Redesigning a nanobody against a tetratricopeptide repeat protein

The target, a tetratricopeptide repeat protein from Desulfovibrionaceae: MPEVQAIVRYNSEACRAEREGRLDQAMLSLAMALRLAREIDRPLLEAHSKKHMGRIYARAGRPEEAELCFRMALRLRPSGFAGL

The starting nanobody, numbered sequentially along its chain: QVQLVESGGGLVQAGDSLRLSCAASGLDIEFVAMGWFRQAPGREREFVASISLTGRTDYGTDSVKGRFAISRDNAKNTMYLQMNSLKPEDTAVYYCAARFDLSPSSRLAYWGQGTQVTVSS

In silico complex, binder last:
């Protein structure tokens, strides 16, 4: 599916930008991945992007924003029973 | 491509209300801080209001805070500015802006083209 391939590319771009310290670019790439995941109704891919955005907010010293991102990701994931 | 498009401006009488909208595309506003700025002819652009992704709001002056209310609708990917009790001094081009609130240093910000608000006596 070309949309899933694009999501993978956006995630790779975000990781590279993050390693290079370009957090604005990393966030933009994750926002693109998130939008595609939402458009093709892939909630686990959407949650992955939201969790990663939260991690970047945490690295930037924005703990409240990070917590909001993590909460938004958890709403898309299955129950808290640990994969049982 | 990220785009912000303001609407809802116009010519009104002093004391009237207007609601401005800022519709975003290419970026989900739930992950950014959003704000309104305004610029009257011959004056510097001034801060009007902002809303963080956690819902915290800030206003440029107490007069604006008492009359203006910023809000967001993440489902519609749109931010609003409700402007009540408008005064001639509120006449300006109103711009919306968005940014990832990551660093106080140099940062990427996205701007709309602006919408004119004119308040006559």

Every structure and binding outcome here is a computed prediction, not a measurement.

Q: The nanobody's CDR3 residue Phe100 rests against the target's Met27 and Leu28. What does p.Phe100Tyr do?

A: The mutant ranks worse and yields no reliable model of the complex. This greasy patch may have no room for an added hydroxyl.

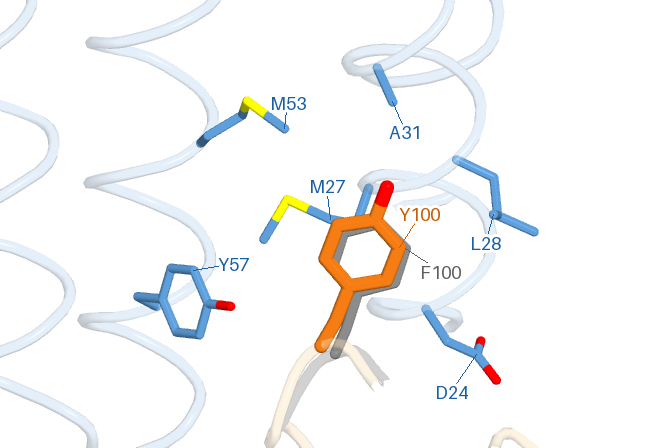
The p.Phe100Tyr replacement near target Met27 and Leu28, with the old side chain gray, the new one orange and target residues blue. Only one of the repeated predictions is pictured each time, with dashes for its possible hydrogen bonds; the description keeps to bonds found in a majority of the models.

Q: Asp28 in CDR1 forms a salt bridge with target Arg38. What about p.Asp28Arg + p.Phe100Tyr?

A: This comes out far behind in the prediction, with no dependable pose. Tyrosine alone was already unfavorable, and arginine probably adds repulsion from Arg38.

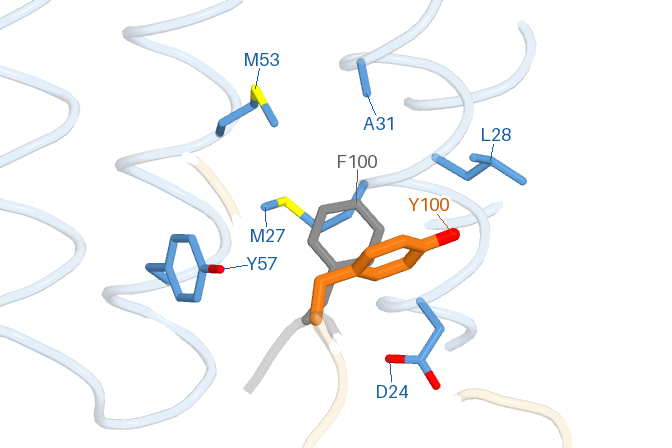
The p.Phe100Tyr replacement laid onto the earlier pose, near target Met27 and Leu28.

Q: Leu27 in CDR1 grazes the target's Ala31 and Arg35. How does p.Leu27Lys fare?

A: It is predicted to diminish binding sharply, and its placement is uncertain. Losing a hydrophobic side chain and adding positive charge near Arg35 could both matter.

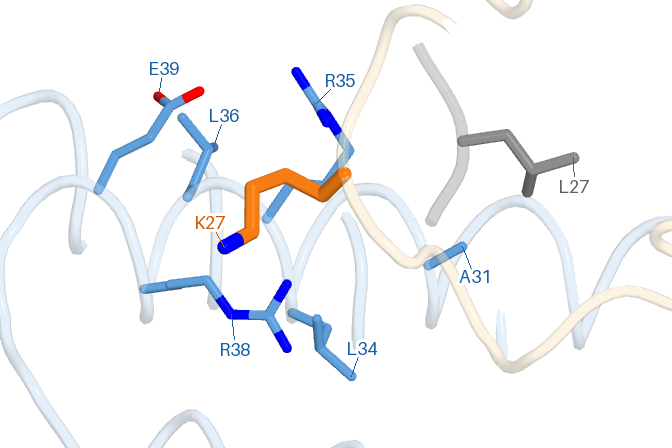
The p.Leu27Lys replacement laid onto the earlier pose, near target Ala31 and Arg35.

Q: Phe31 in CDR1 nestles among target Leu34, Lys50, Met53, Cys69 and Met72, its backbone hydrogen-bonding to Tyr57. Leu102 in CDR3 meets target Leu23, Asp24, Met27, Tyr57 and Ala60. What follows from p.Phe31Arg + p.Leu102Ile?

A: The pair ranks far worse, without a trustworthy pose. Charge in a largely oily pocket is a plausible cause, though isoleucine's different branching may contribute.

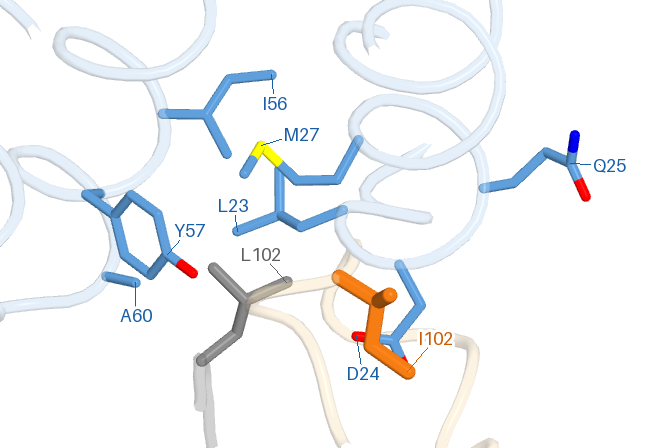
The p.Leu102Ile replacement laid onto the earlier pose, near target Leu23, Met27 and Tyr57.

Q: How does that same Phe31 pocket respond to p.Phe31Leu?

A: The replacement is predicted to be neutral and is not kept. Leucine loses target Leu34 and Cys69 but retains Lys50, Met53, Met72 and the backbone bond to Tyr57. An aromatic ring seems optional.

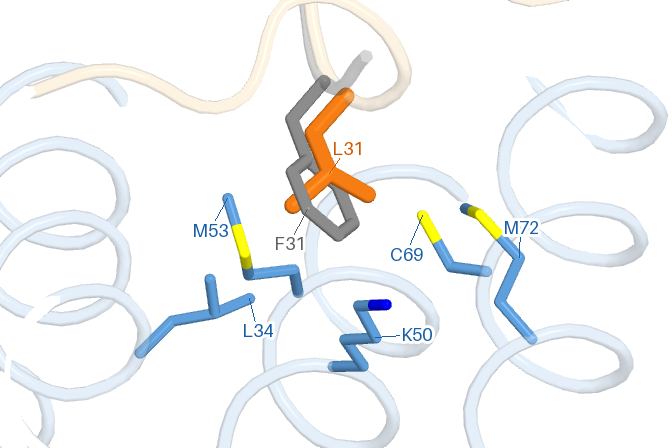
The p.Phe31Leu replacement among target Leu34, Lys50, Met53, Cys69 and Met72.

Q: And p.Phe31Ala, at the same spot?

A: It is predicted to be strongly deleterious, and no convincing complex emerges. A methyl group presumably leaves empty the space that leucine and phenylalanine fill.

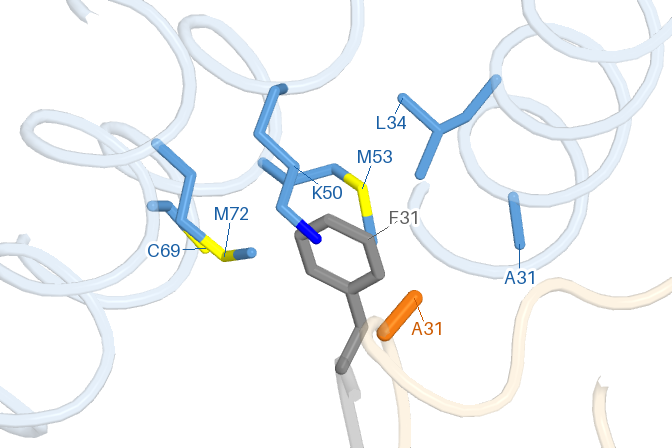
The p.Phe31Ala replacement near target Leu34, Met53 and Met72.

Q: What happens with p.Leu102Trp, where the nanobody's leucine lies between target Leu23, Met27 and Tyr57?

A: The mutant comes out behind in the prediction and cannot be placed reliably. Tryptophan is hydrophobic too, but probably too bulky here.

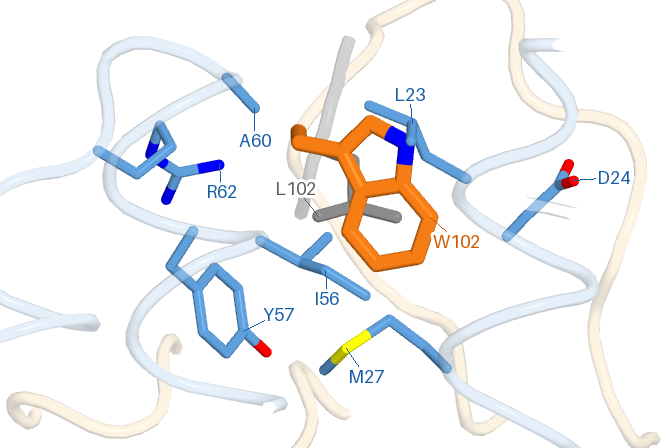
The p.Leu102Trp replacement near target Leu23, Met27, Tyr57 and Ala60.

Q: Leu108 in CDR3 leans on target Asp24, while Phe31 occupies its pocket. What does p.Phe31Lys + p.Leu108Thr bring?

A: Predicted binding falls steeply, leaving the pose unresolved. Lysine near target Lys50 fits the idea that this pocket needs uncharged bulk, but the threonine's share is unknown.

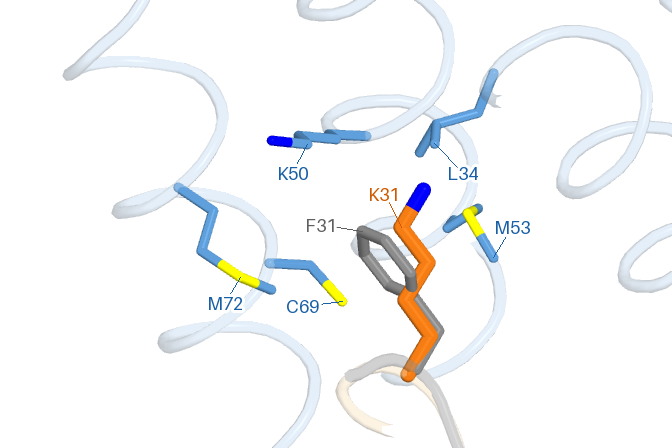
The p.Phe31Lys replacement laid onto the earlier pose, near target Lys50, Met53 and Met72.

Q: Neither Asp58 in CDR2 nor Ser105 in CDR3 touches the target consistently. What about p.Asp58Thr + p.Ser105Thr?

A: The pair is predicted to be beneficial and becomes the running best. Neither threonine makes steady contact, and nanobody Glu30 stops packing against target Met72, so the contacts do not explain the gain.

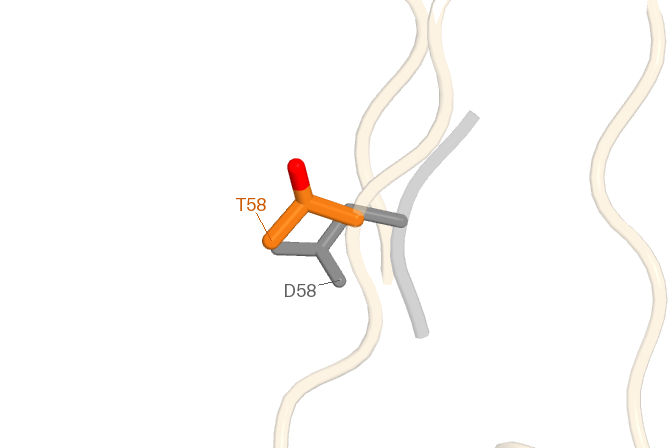
The p.Asp58Thr replacement, with no target residue close enough to draw.

Q: Val32 in CDR1 brushes target Tyr57, and Tyr110 in CDR3 brushes target Leu28. How does p.Val32Leu + p.Tyr110Phe compare?

A: It ranks better, and both replacements join the running best. Leu32 has no steady contact and Phe110 still only skims Leu28. However, nanobody Leu27 now packs against target Leu28 and Ala31, and nanobody Glu30 gains a salt bridge to Lys50. Together, the replacements may reseat CDR1.

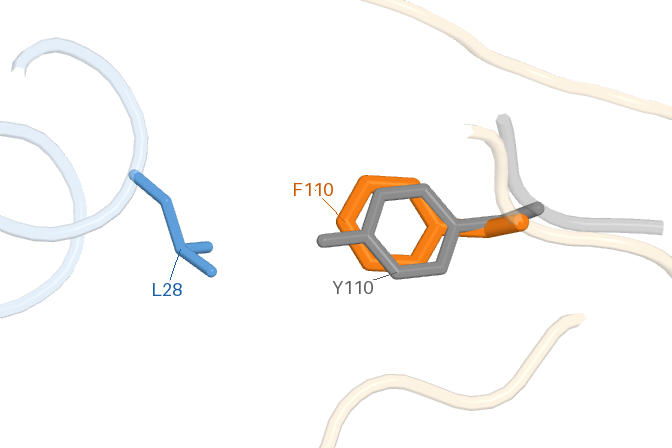
The p.Tyr110Phe replacement beside target Leu28.

Q: In CDR1, Gly26 lightly touches target Met32 and Arg35, while Leu27 now lies against target Leu28, Ala31 and Met32. What does p.Gly26Phe + p.Leu27Gln do?

A: The combination is predicted to be harmful. Phe26 adds no firm contact, and Gln27 keeps only Ala31. Lost hydrophobic packing would echo the lysine result at position 27, although neither replacement is tested alone.

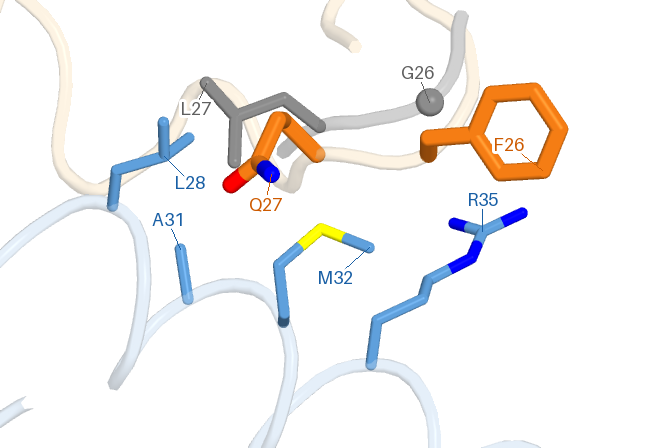
The p.Gly26Phe + p.Leu27Gln replacements near target Leu28, Ala31, Met32 and Arg35.

Q: Ser52 in CDR2 has no consistent target partner. What comes of p.Ser52Thr?

A: The ranking hardly moves, and serine stays. Threonine also finds no partner, so its extra methyl probably has little to act on.

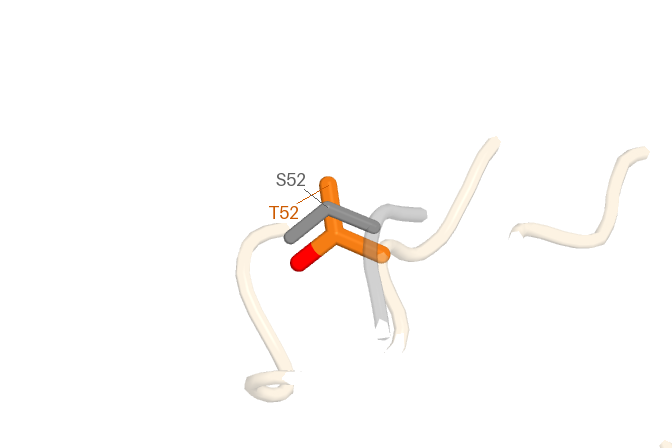
The p.Ser52Thr replacement, with no target residue close enough to draw.

Q: The nanobody's Phe100 still sits on target Met27 and Leu28. What about p.Phe100Ser?

A: It is predicted to boost binding greatly and becomes the running best. Serine touches target Asp24 and Met27. Nanobody Asp28 gains a backbone-to-backbone hydrogen bond with Ala31 and packing against Leu34, while framework Val2 reaches target Met32. In exchange, nanobody Leu27 loses Leu28, Leu102 loses Ala60, and Arg107 loses its backbone bond to Asp24. Removing the ring may let the loops settle more snugly, consistent with tyrosine's poor showing.

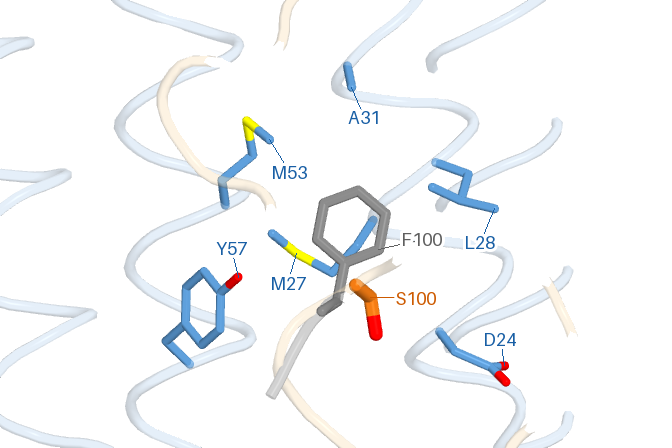
The p.Phe100Ser replacement near target Asp24, Met27 and Leu28.

Q: The nanobody's Leu32 now contacts target Leu28 and Ala31, and its Ser100 contacts Asp24 and Met27. How does p.Leu32Ile + p.Ser100Arg fare?

A: It lands far behind in the prediction, with no credible pose. Arginine may crowd position 100 again despite the acidic Asp24 nearby, though isoleucine could also be responsible.

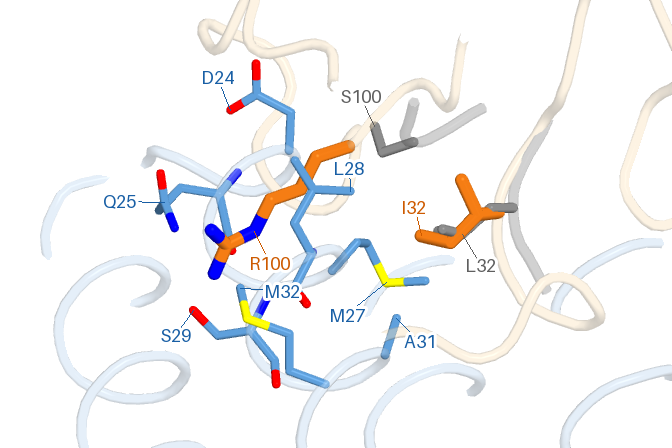
The p.Leu32Ile + p.Ser100Arg replacements laid onto the earlier pose, near target Asp24, Met27, Leu28 and Ala31.

Q: What does p.Gly26Lys do, where the nanobody's glycine just reaches target Met32 and Arg35?

A: It is predicted to be harmless but no improvement, so glycine remains. Lysine touches the same residues just as lightly, suggesting that it points into solvent.

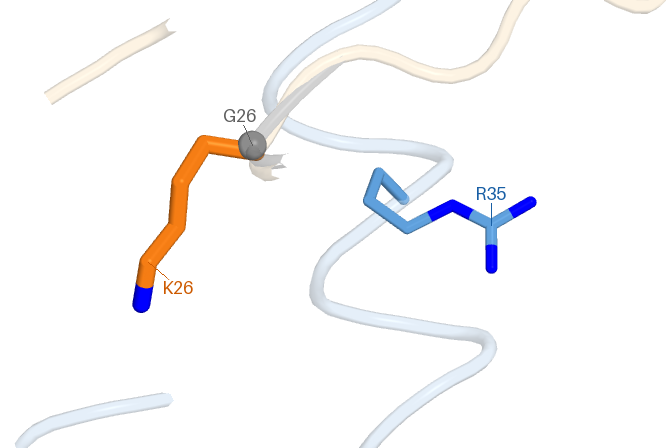
The p.Gly26Lys replacement near target Arg35.

Q: Besides its contacts with Ala31 and Leu34, nanobody Asp28 now forms salt bridges with target Arg35 and Arg38. Nanobody Glu30 pairs with Arg38 and Lys50. What about p.Asp28Gln + p.Glu30Arg?

A: The mutant ranks far worse and has no reliable pose. Removing both acids and adding a positive charge probably turns attraction to this basic patch into repulsion.

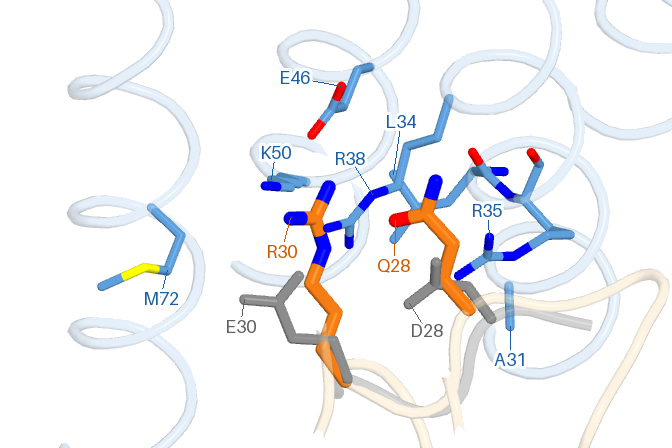
The p.Asp28Gln + p.Glu30Arg replacements laid onto the earlier pose, near target Arg35, Arg38 and Lys50.

The overall best carries p.Val32Leu + p.Asp58Thr + p.Phe100Ser + p.Ser105Thr + p.Tyr110Phe. It ranks far better than the start, with a confidently modeled interface.

Its sequence: QVQLVESGGGLVQAGDSLRLSCAASGLDIEFLAMGWFRQAPGREREFVASISLTGRTTYGTDSVKGRFAISRDNAKNTMYLQMNSLKPEDTAVYYCAARSDLSPTSRLAFWGQGTQVTVSS

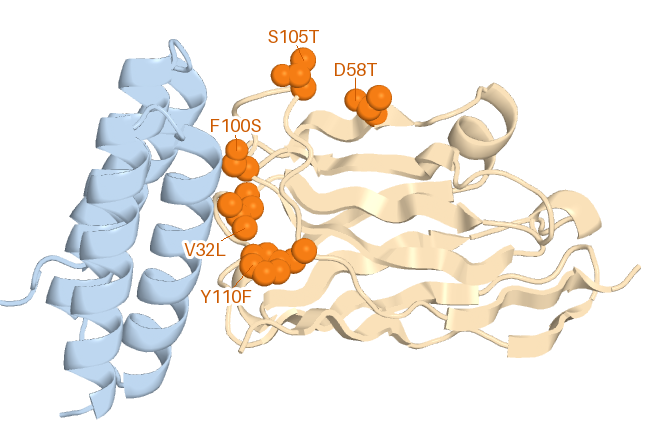
The final complex, with the target pale blue, the nanobody pale orange and side chains that differ from the start as orange spheres.

For this target, the predictions favor a sizable hydrophobic side chain at nanobody position 31, phenylalanine or leucine, in the pocket lined by target Met53 and Met72. They favor acids at nanobody 28 and 30, facing target Arg35, Arg38 and Lys50, and leucine at 27 and 102. Position 100 does best with a small serine, the largest predicted gain.

Nanobody Leu32 and Phe110, adopted together, end up against target Leu28. Thr58 and Thr105 are also supported only as a pair. Other modeled anchors were never varied: nanobody Arg56 pairs with target Glu64 and Glu65, Asp101 with Arg62, and Leu53 packs against Tyr57, Glu65 and Leu68.

The predictions argue against alanine at nanobody position 31, bulk at 100, tryptophan at 102 and lysine at 27. Positive charge at 28, 30 or 31 also looks unfavorable, though it was only tried alongside other replacements.